# Substitutions in a minibinder against holo-[acyl-carrier-protein] synthase

The target, bacterial holo-[acyl-carrier-protein] synthase: MISGTGIDIVEIDRIRESIEKNERFKSLVFSAEEIEYCEKQGAAYQSYAARFAAKEALFKALGTGWRGKLAFSEVSVENDQWGKPIIRLSGDTLKTVEALGSTNIHLSISHARAYATAVVIIEKLSQG

The starting design, a 63-residue minibinder: SKEEFERFVNKLLKIYERDGEGDPIEVPEVFAEVEDPEIFELLKLAHEAIATGDYDRLDELLQ

Computed backbone of the complex, before any changes:
């Protein structure tokens, strides 16, 4: 059963400007694992923007928006064994999602020259 | 300064008044404006209090 959906689109330049303005923005929003990955990419800001969009899409899918005990860096976009981007949760954000019962979180990311977008689908498992 | 911290807290409060109708990047963009690392760390605590509705904690931070 689909229990939530979220989509977000973000301008890559807004992410770039914030990171360049204040290095502490980077660690506020992104996990250490995400920073390590993005800094190795030739198009680092595209990678950062896509991960920001994924976090926002997740928060929209949870229905909390900017409310509740959720932190951006506790939502980490990583890759599975096939190279597919997936969401890994930690801290209080993980506990919040676990309180919903057994769920699967599906992520898809795309980008163009100026924008990154992500969609998240939360599937509630029938066995709880 | 205390006044500078209060100005940033008020920016976060205004974003939260709109209850998600704004652009989500606006919250972390407030933090990008904060040059003083002590204020940055205090603002993280204030944001957590705002996001969880812990207004007693927010009042303590504003003292």
């Amino acid at each position: 059963m689909i229990s939530g959906t979220g989509i977000d689109i973000v301008e890559i330049d807004r992410i770039r400007e914030s990171i360049e303005k204040n290095e502490r923005f980077k660690s506020l929003v992104f996990s250490a694992e995400e920073i390590e990955y993005c800094e190795k990419q030739g198009a680092a800001y595209q990678s950062y923007a896509a991960r920001f969009a994924a976090k926002e899409a997740l928060f929209k899918a949870l229905g909390t928006g900017w409310r509740g005990k959720l932190a951006f860096s506790e939502v980490s976009v990583e890759n599975d064994q096939w190279g597919k981007p997936i969401i890994r949760l930690s801290g209080d954000t993980l506990k919040t999602v676990e309180a919903l019962g057994s769920t699967n979180i599906h992520l898809s990311i795309s980008h163009a020259r100026a924008y990154a977008t992500a969609v998240v689908i939360i599937e509630k498992l029938s066995q709880g | 300064s205390k006044e500078e911290f209060e100005r940033f807290v008020n920016k976060l409060l205004k974003i939260y008044e709109r209850d998600g109708e704004g652009d989500p990047i606006e919250v972390p963009e407030v933090f990008a404006e904060v040059e003083d690392p002590e204020i940055f760390e205090l603002l993280k605590l204030a944001h957590e209090a705002i996001a969880t509705g812990d207004y007693d904690r927010l009042d303590e931070l504003l003292q």

The site was a largely helical surface, with target F25, L28, F52, W66 and F72 forming a hydrophobic patch bordered by R14, N22, R24 and K69. The binder met it mainly through helices 2 and 3. All structures and binding changes here were predicted by computer, and none was measured. Each variant was built on, and compared with, the best design so far: the incumbent.

## I15A, D23E and F31Y

Binder I15, in helix 1, lay against target W66, and loop residue D23 formed a salt bridge with target R14. In helix 2, F31 touched target L28 and hydrogen-bonded through its backbone to target N22. Substituting all three ranked far worse, and the binder could no longer be placed reliably. No single substitution could be blamed from this result.

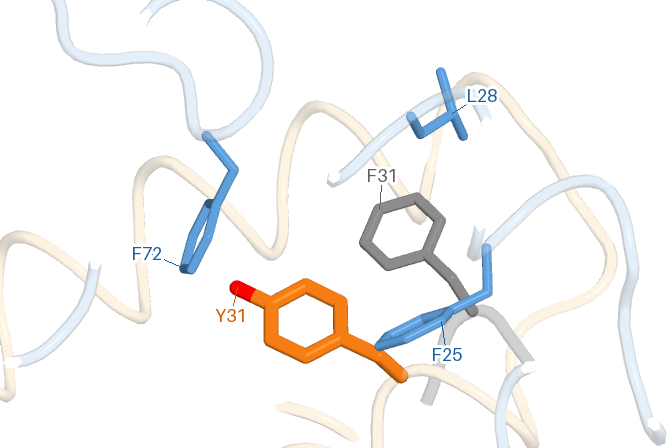
Binder F31Y, with the old side chain in gray, the new one in orange, and target F25, L28 and F72 in blue. These views use one predicted model apiece and draw its polar contacts as dashes; a bond that most other predictions lack is treated as absent in the text.

## E35Y

Binder E35, in the loop before helix 3, made a backbone hydrogen bond to target R24. With tyrosine there, computed binding fell steeply, and no dependable arrangement emerged. A backbone bond does not require glutamate, so the cause may have been lost charge attraction or the ring's bulk.

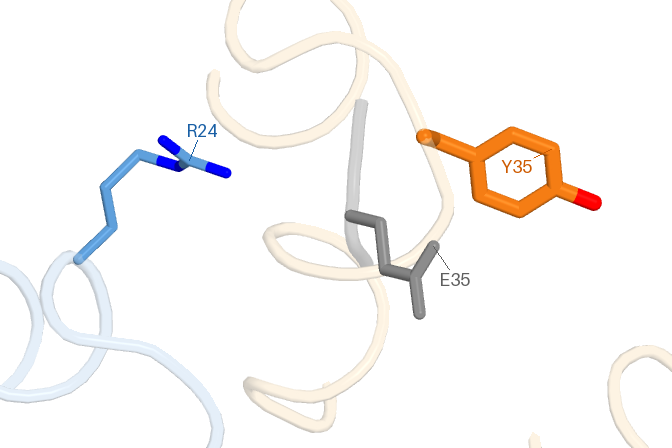
Binder E35Y near target R24, with the variant superimposed on the earlier pose.

## F40R

From helix 3, binder F40 rested on target R24 and L28. The arginine variant was predicted to bind far worse. Its placement was uncertain, plausibly because it traded a hydrophobic contact for a positive charge beside another arginine.

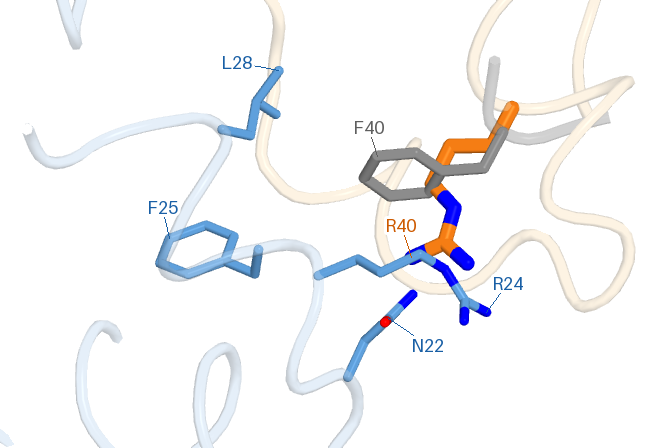
Binder F40R, overlaid on the earlier pose, with target N22, R24, F25 and L28.

## P24A

Binder P24, at the start of helix 2, contacted target E56 and W66. Alanine ranked better, and this variant became the incumbent. A24 kept only the E56 contact, and binder Y16 and V27 also let go of target W66. Meanwhile binder F31 reached target L70, and binder H47 hydrogen-bonded to the backbone of target G68. The smaller residue may have let the helices settle differently against the site.

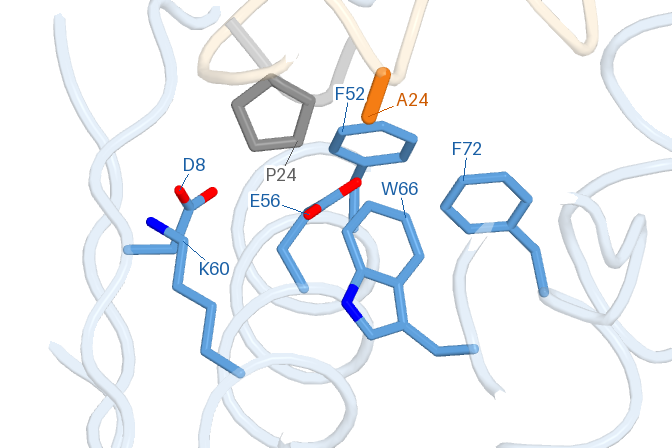
Binder P24A among target D8, F52, E56, K60, W66 and F72.

## P28L, H47Y and E48I

In the incumbent, binder P28 in helix 2 touched target F25, V29 and F72. Binder H47 and E48, in helix 3, both lay against target G68, with H47 bonded to its backbone. The triple substitution was predicted to improve binding and was carried forward.

Binder L28 kept the proline's partners and added target L28 and F52. Binder Y47 and I48 both met target W66 and L70, with Y47 also reaching K69. Binder A24 gained target K69 and F72, and binder V27 gained K69, while binder E29 lost its salt bridge to target R14. Fuller coverage of the hydrophobic surface was the likely benefit, though the credit could not be divided.

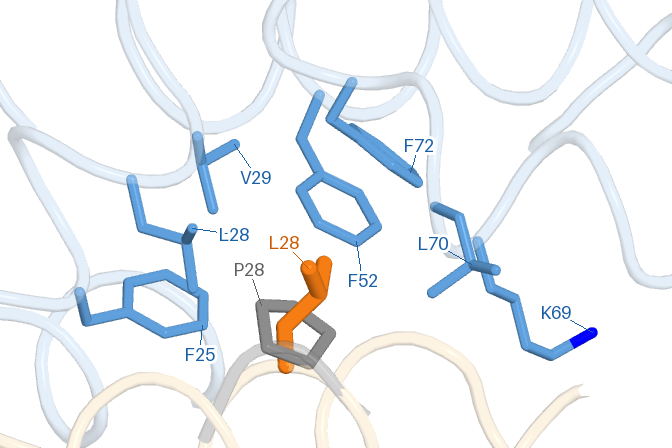
Binder P28L with target F25, L28, V29, F52, K69, L70 and F72.

## E29H, A51L and T52I

Binder E29, in helix 2, now touched target S18 and F25, hydrogen-bonding to S18 and forming a salt bridge with target K21. Binder A51 and T52, in helix 3, leaned on target W66. The variant came out behind in the prediction. H29 preserved everything but the salt bridge, and L51 and I52 found no partner beyond W66. Binder Y47 lost target W66 and K69, and binder V27 lost K69, so the added bulk may have displaced useful neighbours.

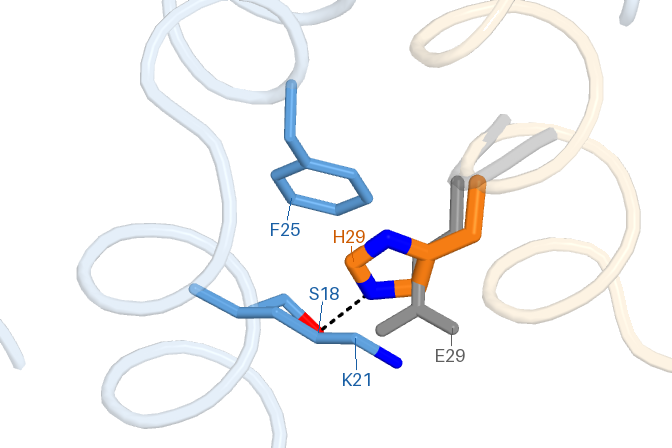
Binder E29H beside target S18, K21 and F25.

## I39M

Binder I39, in helix 3, had no consistent contact with the target. Computed binding went up with methionine, and the substitution was kept. M39 made no lasting contact either, and the only interface change was the loss of the salt bridge between binder E29 and target K21. The contacts did not explain the gain.

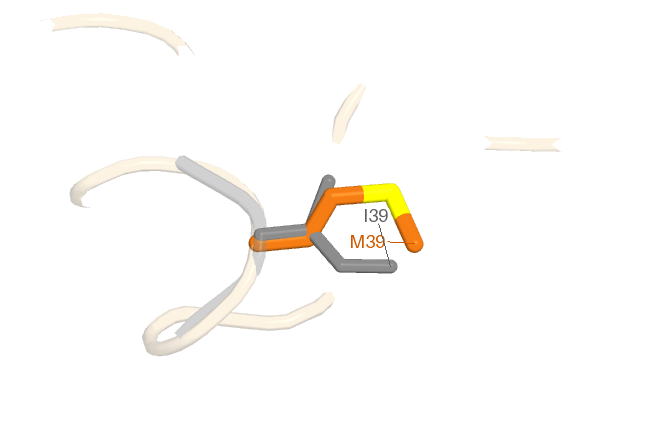
Binder I39M, with no target residue near enough to draw.

## D23E

Binder D23, just before helix 2, still paired with target R14. Lengthening it by one methylene was predicted to impair binding severely. E23 held no stable contact, the binder shifted, and its A24 and Y47 lost target K69, with A24 also leaving F72. Since the charge was unchanged, the salt bridge probably depended on aspartate's geometry. This substitution may also have contributed to the first variant's decline.

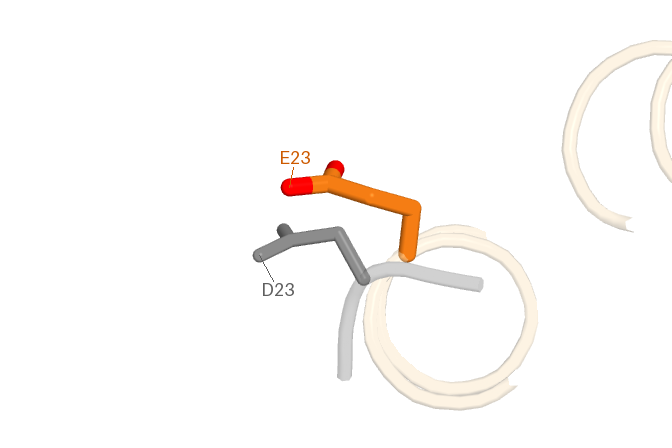
Binder D23E, with the old binder superimposed on the new pose and no target residue near enough to draw.

## E33D

At the end of helix 2, binder E33 only grazed target K21 and N22. Aspartate ranked about the same, so the incumbent stayed. D33 did hydrogen-bond to target N22, but such a bond at the rim may be worth little more than the bonds to water it replaces.

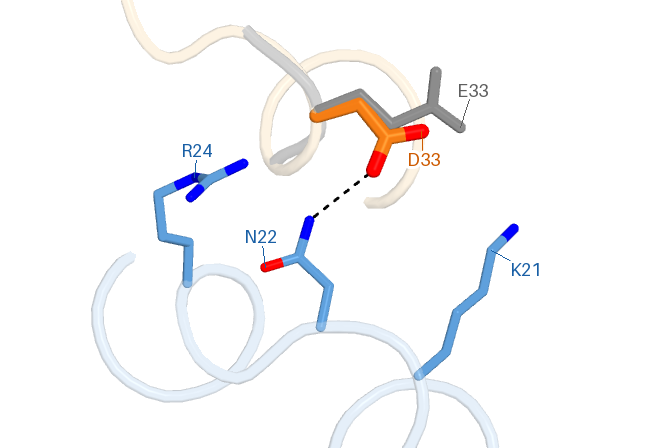
Binder E33D near target K21, N22 and R24.

## V27Y

Binder V27, in helix 2, made only glancing contact with target K69. The tyrosine variant came out far behind in the prediction, with no trustworthy placement. Valine's light contact did not necessarily mean spare room, and the ring may have crowded the interface or the binder's own helices.

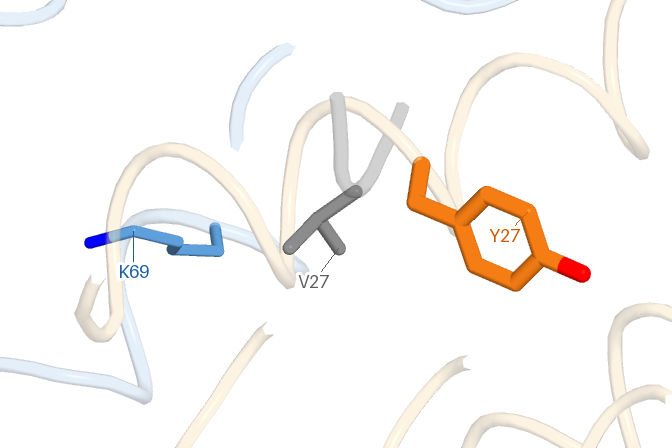
Binder V27Y beside target K69, with the variant overlaid on the earlier pose.

## A32T

Binder A32, in helix 2, sat against target R24 and F25, its backbone hydrogen-bonded to target N22 and R24. Threonine sent computed binding sharply down. T32 retained those interactions and added packing against N22, but binder A24 lost target F72 and binder E35 lost target R24. These changes seemed modest for so large a drop; perhaps a β-branched side chain fitted poorly in this close helical position.

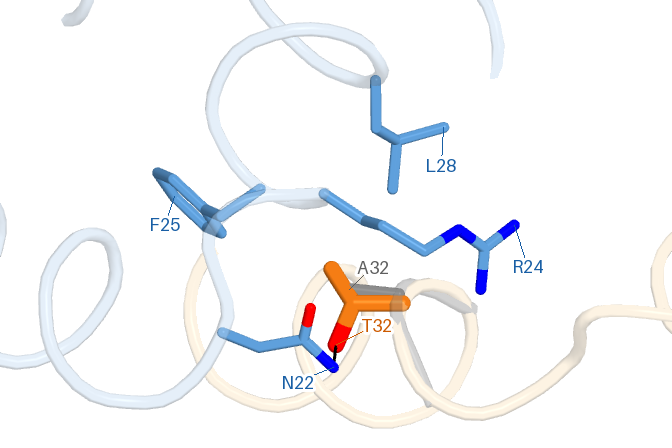
Binder A32T with target N22, R24, F25 and L28.

## E26N

Binder E26, in helix 2, brushed target R14. Asparagine left predicted binding essentially unchanged and was not adopted. N26 touched R14 just as lightly, and the backbone of binder E21 gained a hydrogen bond to target K69. The charge at position 26 appeared dispensable.

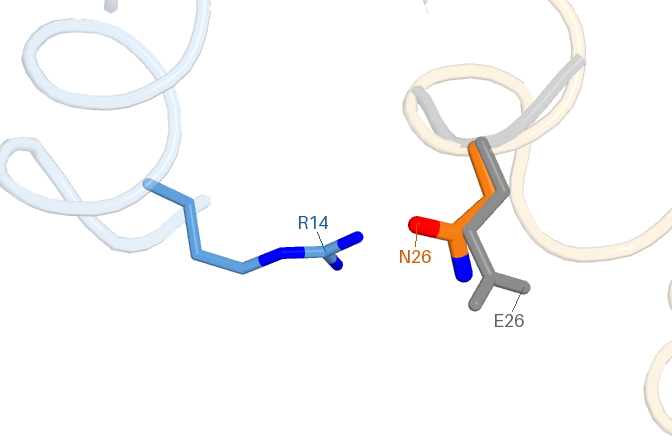
Binder E26N next to target R14.

## A51E

Binder A51 lay against target W66 from helix 3. The glutamate variant was predicted to bind worse. E51 kept W66 and formed a salt bridge with target K69, and binder E29 regained its bridge to target K21. However, binder A24 lost target F72 and binder I48 lost target L70. The new ion pairs apparently did not repay the lost hydrophobic packing.

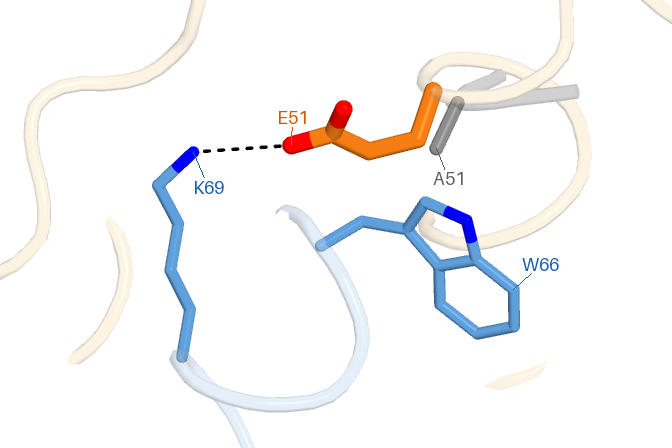
Binder A51E with target W66 and K69.

## V34N, F40M and Y47Q

Binder loop residue V34 skimmed target R24, binder F40 rested on target L28, and binder Y47 spanned target W66, K69 and L70. Together the substitutions ranked worse. N34 gained a backbone hydrogen bond to target R24, but M40 only grazed target R24 and L28, and Q47 scarcely reached target W66 and R67. Neighbouring contacts rearranged, with target W66 exchanging binder I48 for A24 and V27. Removing the aromatic rings was a plausible cost, though this variant isolated neither.

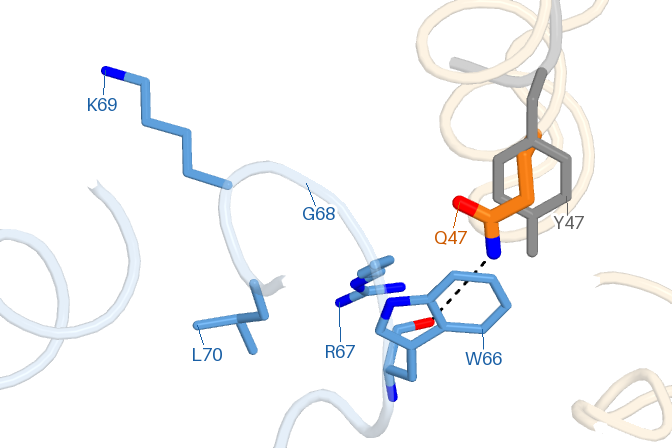
Binder Y47Q alongside target W66, R67, G68, K69 and L70.

## A24I

Binder A24 nestled against target K69 and F72. Computed binding went down with isoleucine. I24 retained only F72; elsewhere, binder I25 lost target I15, binder L28 lost target V29, and binder Y47 lost target K69. With alanine ahead of both proline and isoleucine, a small side chain here seemed to let its neighbours seat properly.

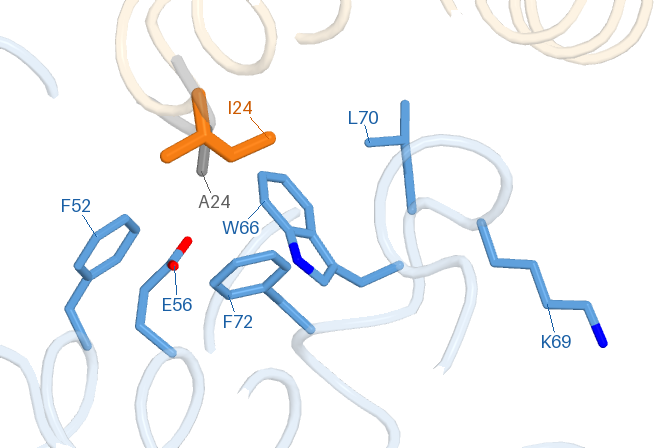
Binder A24I among target F52, E56, W66, K69, L70 and F72.

## Y47L

Binder Y47 still covered target W66, K69 and L70. Leucine at this position alone ranked far worse. The binder moved, leaving L47 in faint contact with target I9, and binder A24, E35 and I48 lost target K69, R24 and W66, respectively. Hydrophobicity alone seemed insufficient: tyrosine probably offered a combination of reach and flat surface that leucine, glutamine and histidine lacked.

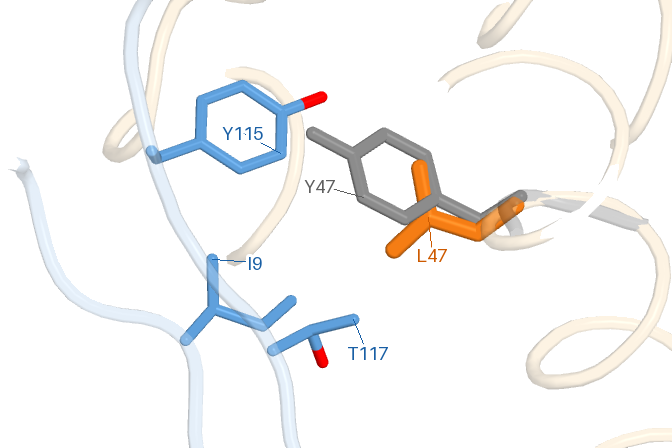
Binder Y47L with target I9, Y115 and T117, the old binder superimposed on the new pose.

## The final design: P24A, P28L, I39M, H47Y and E48I

The best design carried these five substitutions. It ranked far better than the starting design, and its interface was predicted with confidence.

Its sequence: SKEEFERFVNKLLKIYERDGEGDAIEVLEVFAEVEDPEMFELLKLAYIAIATGDYDRLDELLQ

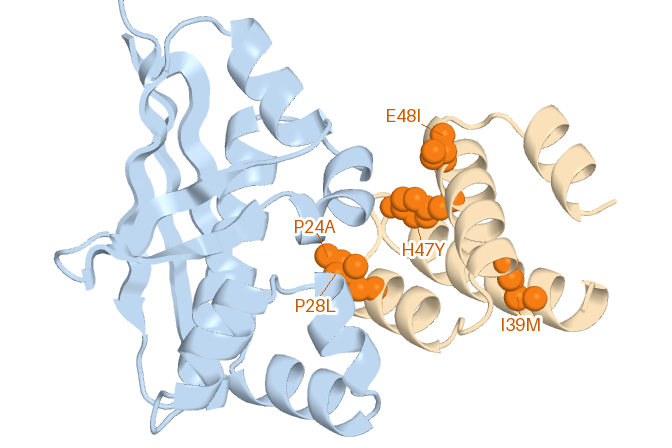
The final complex, with the target in pale blue, the binder in pale orange, and side chains that differ from the start as orange spheres.

The predictions favored a hydrophobic interface carried by two binder helices. On helix 2, binder I25 met target R14, I15 and F52, binder L28 lay among target F25, L28, V29, F52 and F72, and binder F31 touched target L70. On helix 3, they favored aromatic F40 against target L28, aromatic Y47 and aliphatic I48 over target W66 and L70, and alanine at 51 beside W66. Methionine was preferred at binder position 39, for no evident interfacial reason.

Around that core, predicted binding was best with compact binder residues: alanine at 24 and 32, valine at 27, and aspartate at 23 to pair with target R14. Binder positions 26 and 33 tolerated the shorter polar residues tried. The predictions argued against enlarging the compact positions, putting arginine at 40 or tyrosine in place of E35 near target R24, removing the ring at 47, or gaining salt bridges at the expense of hydrophobic packing.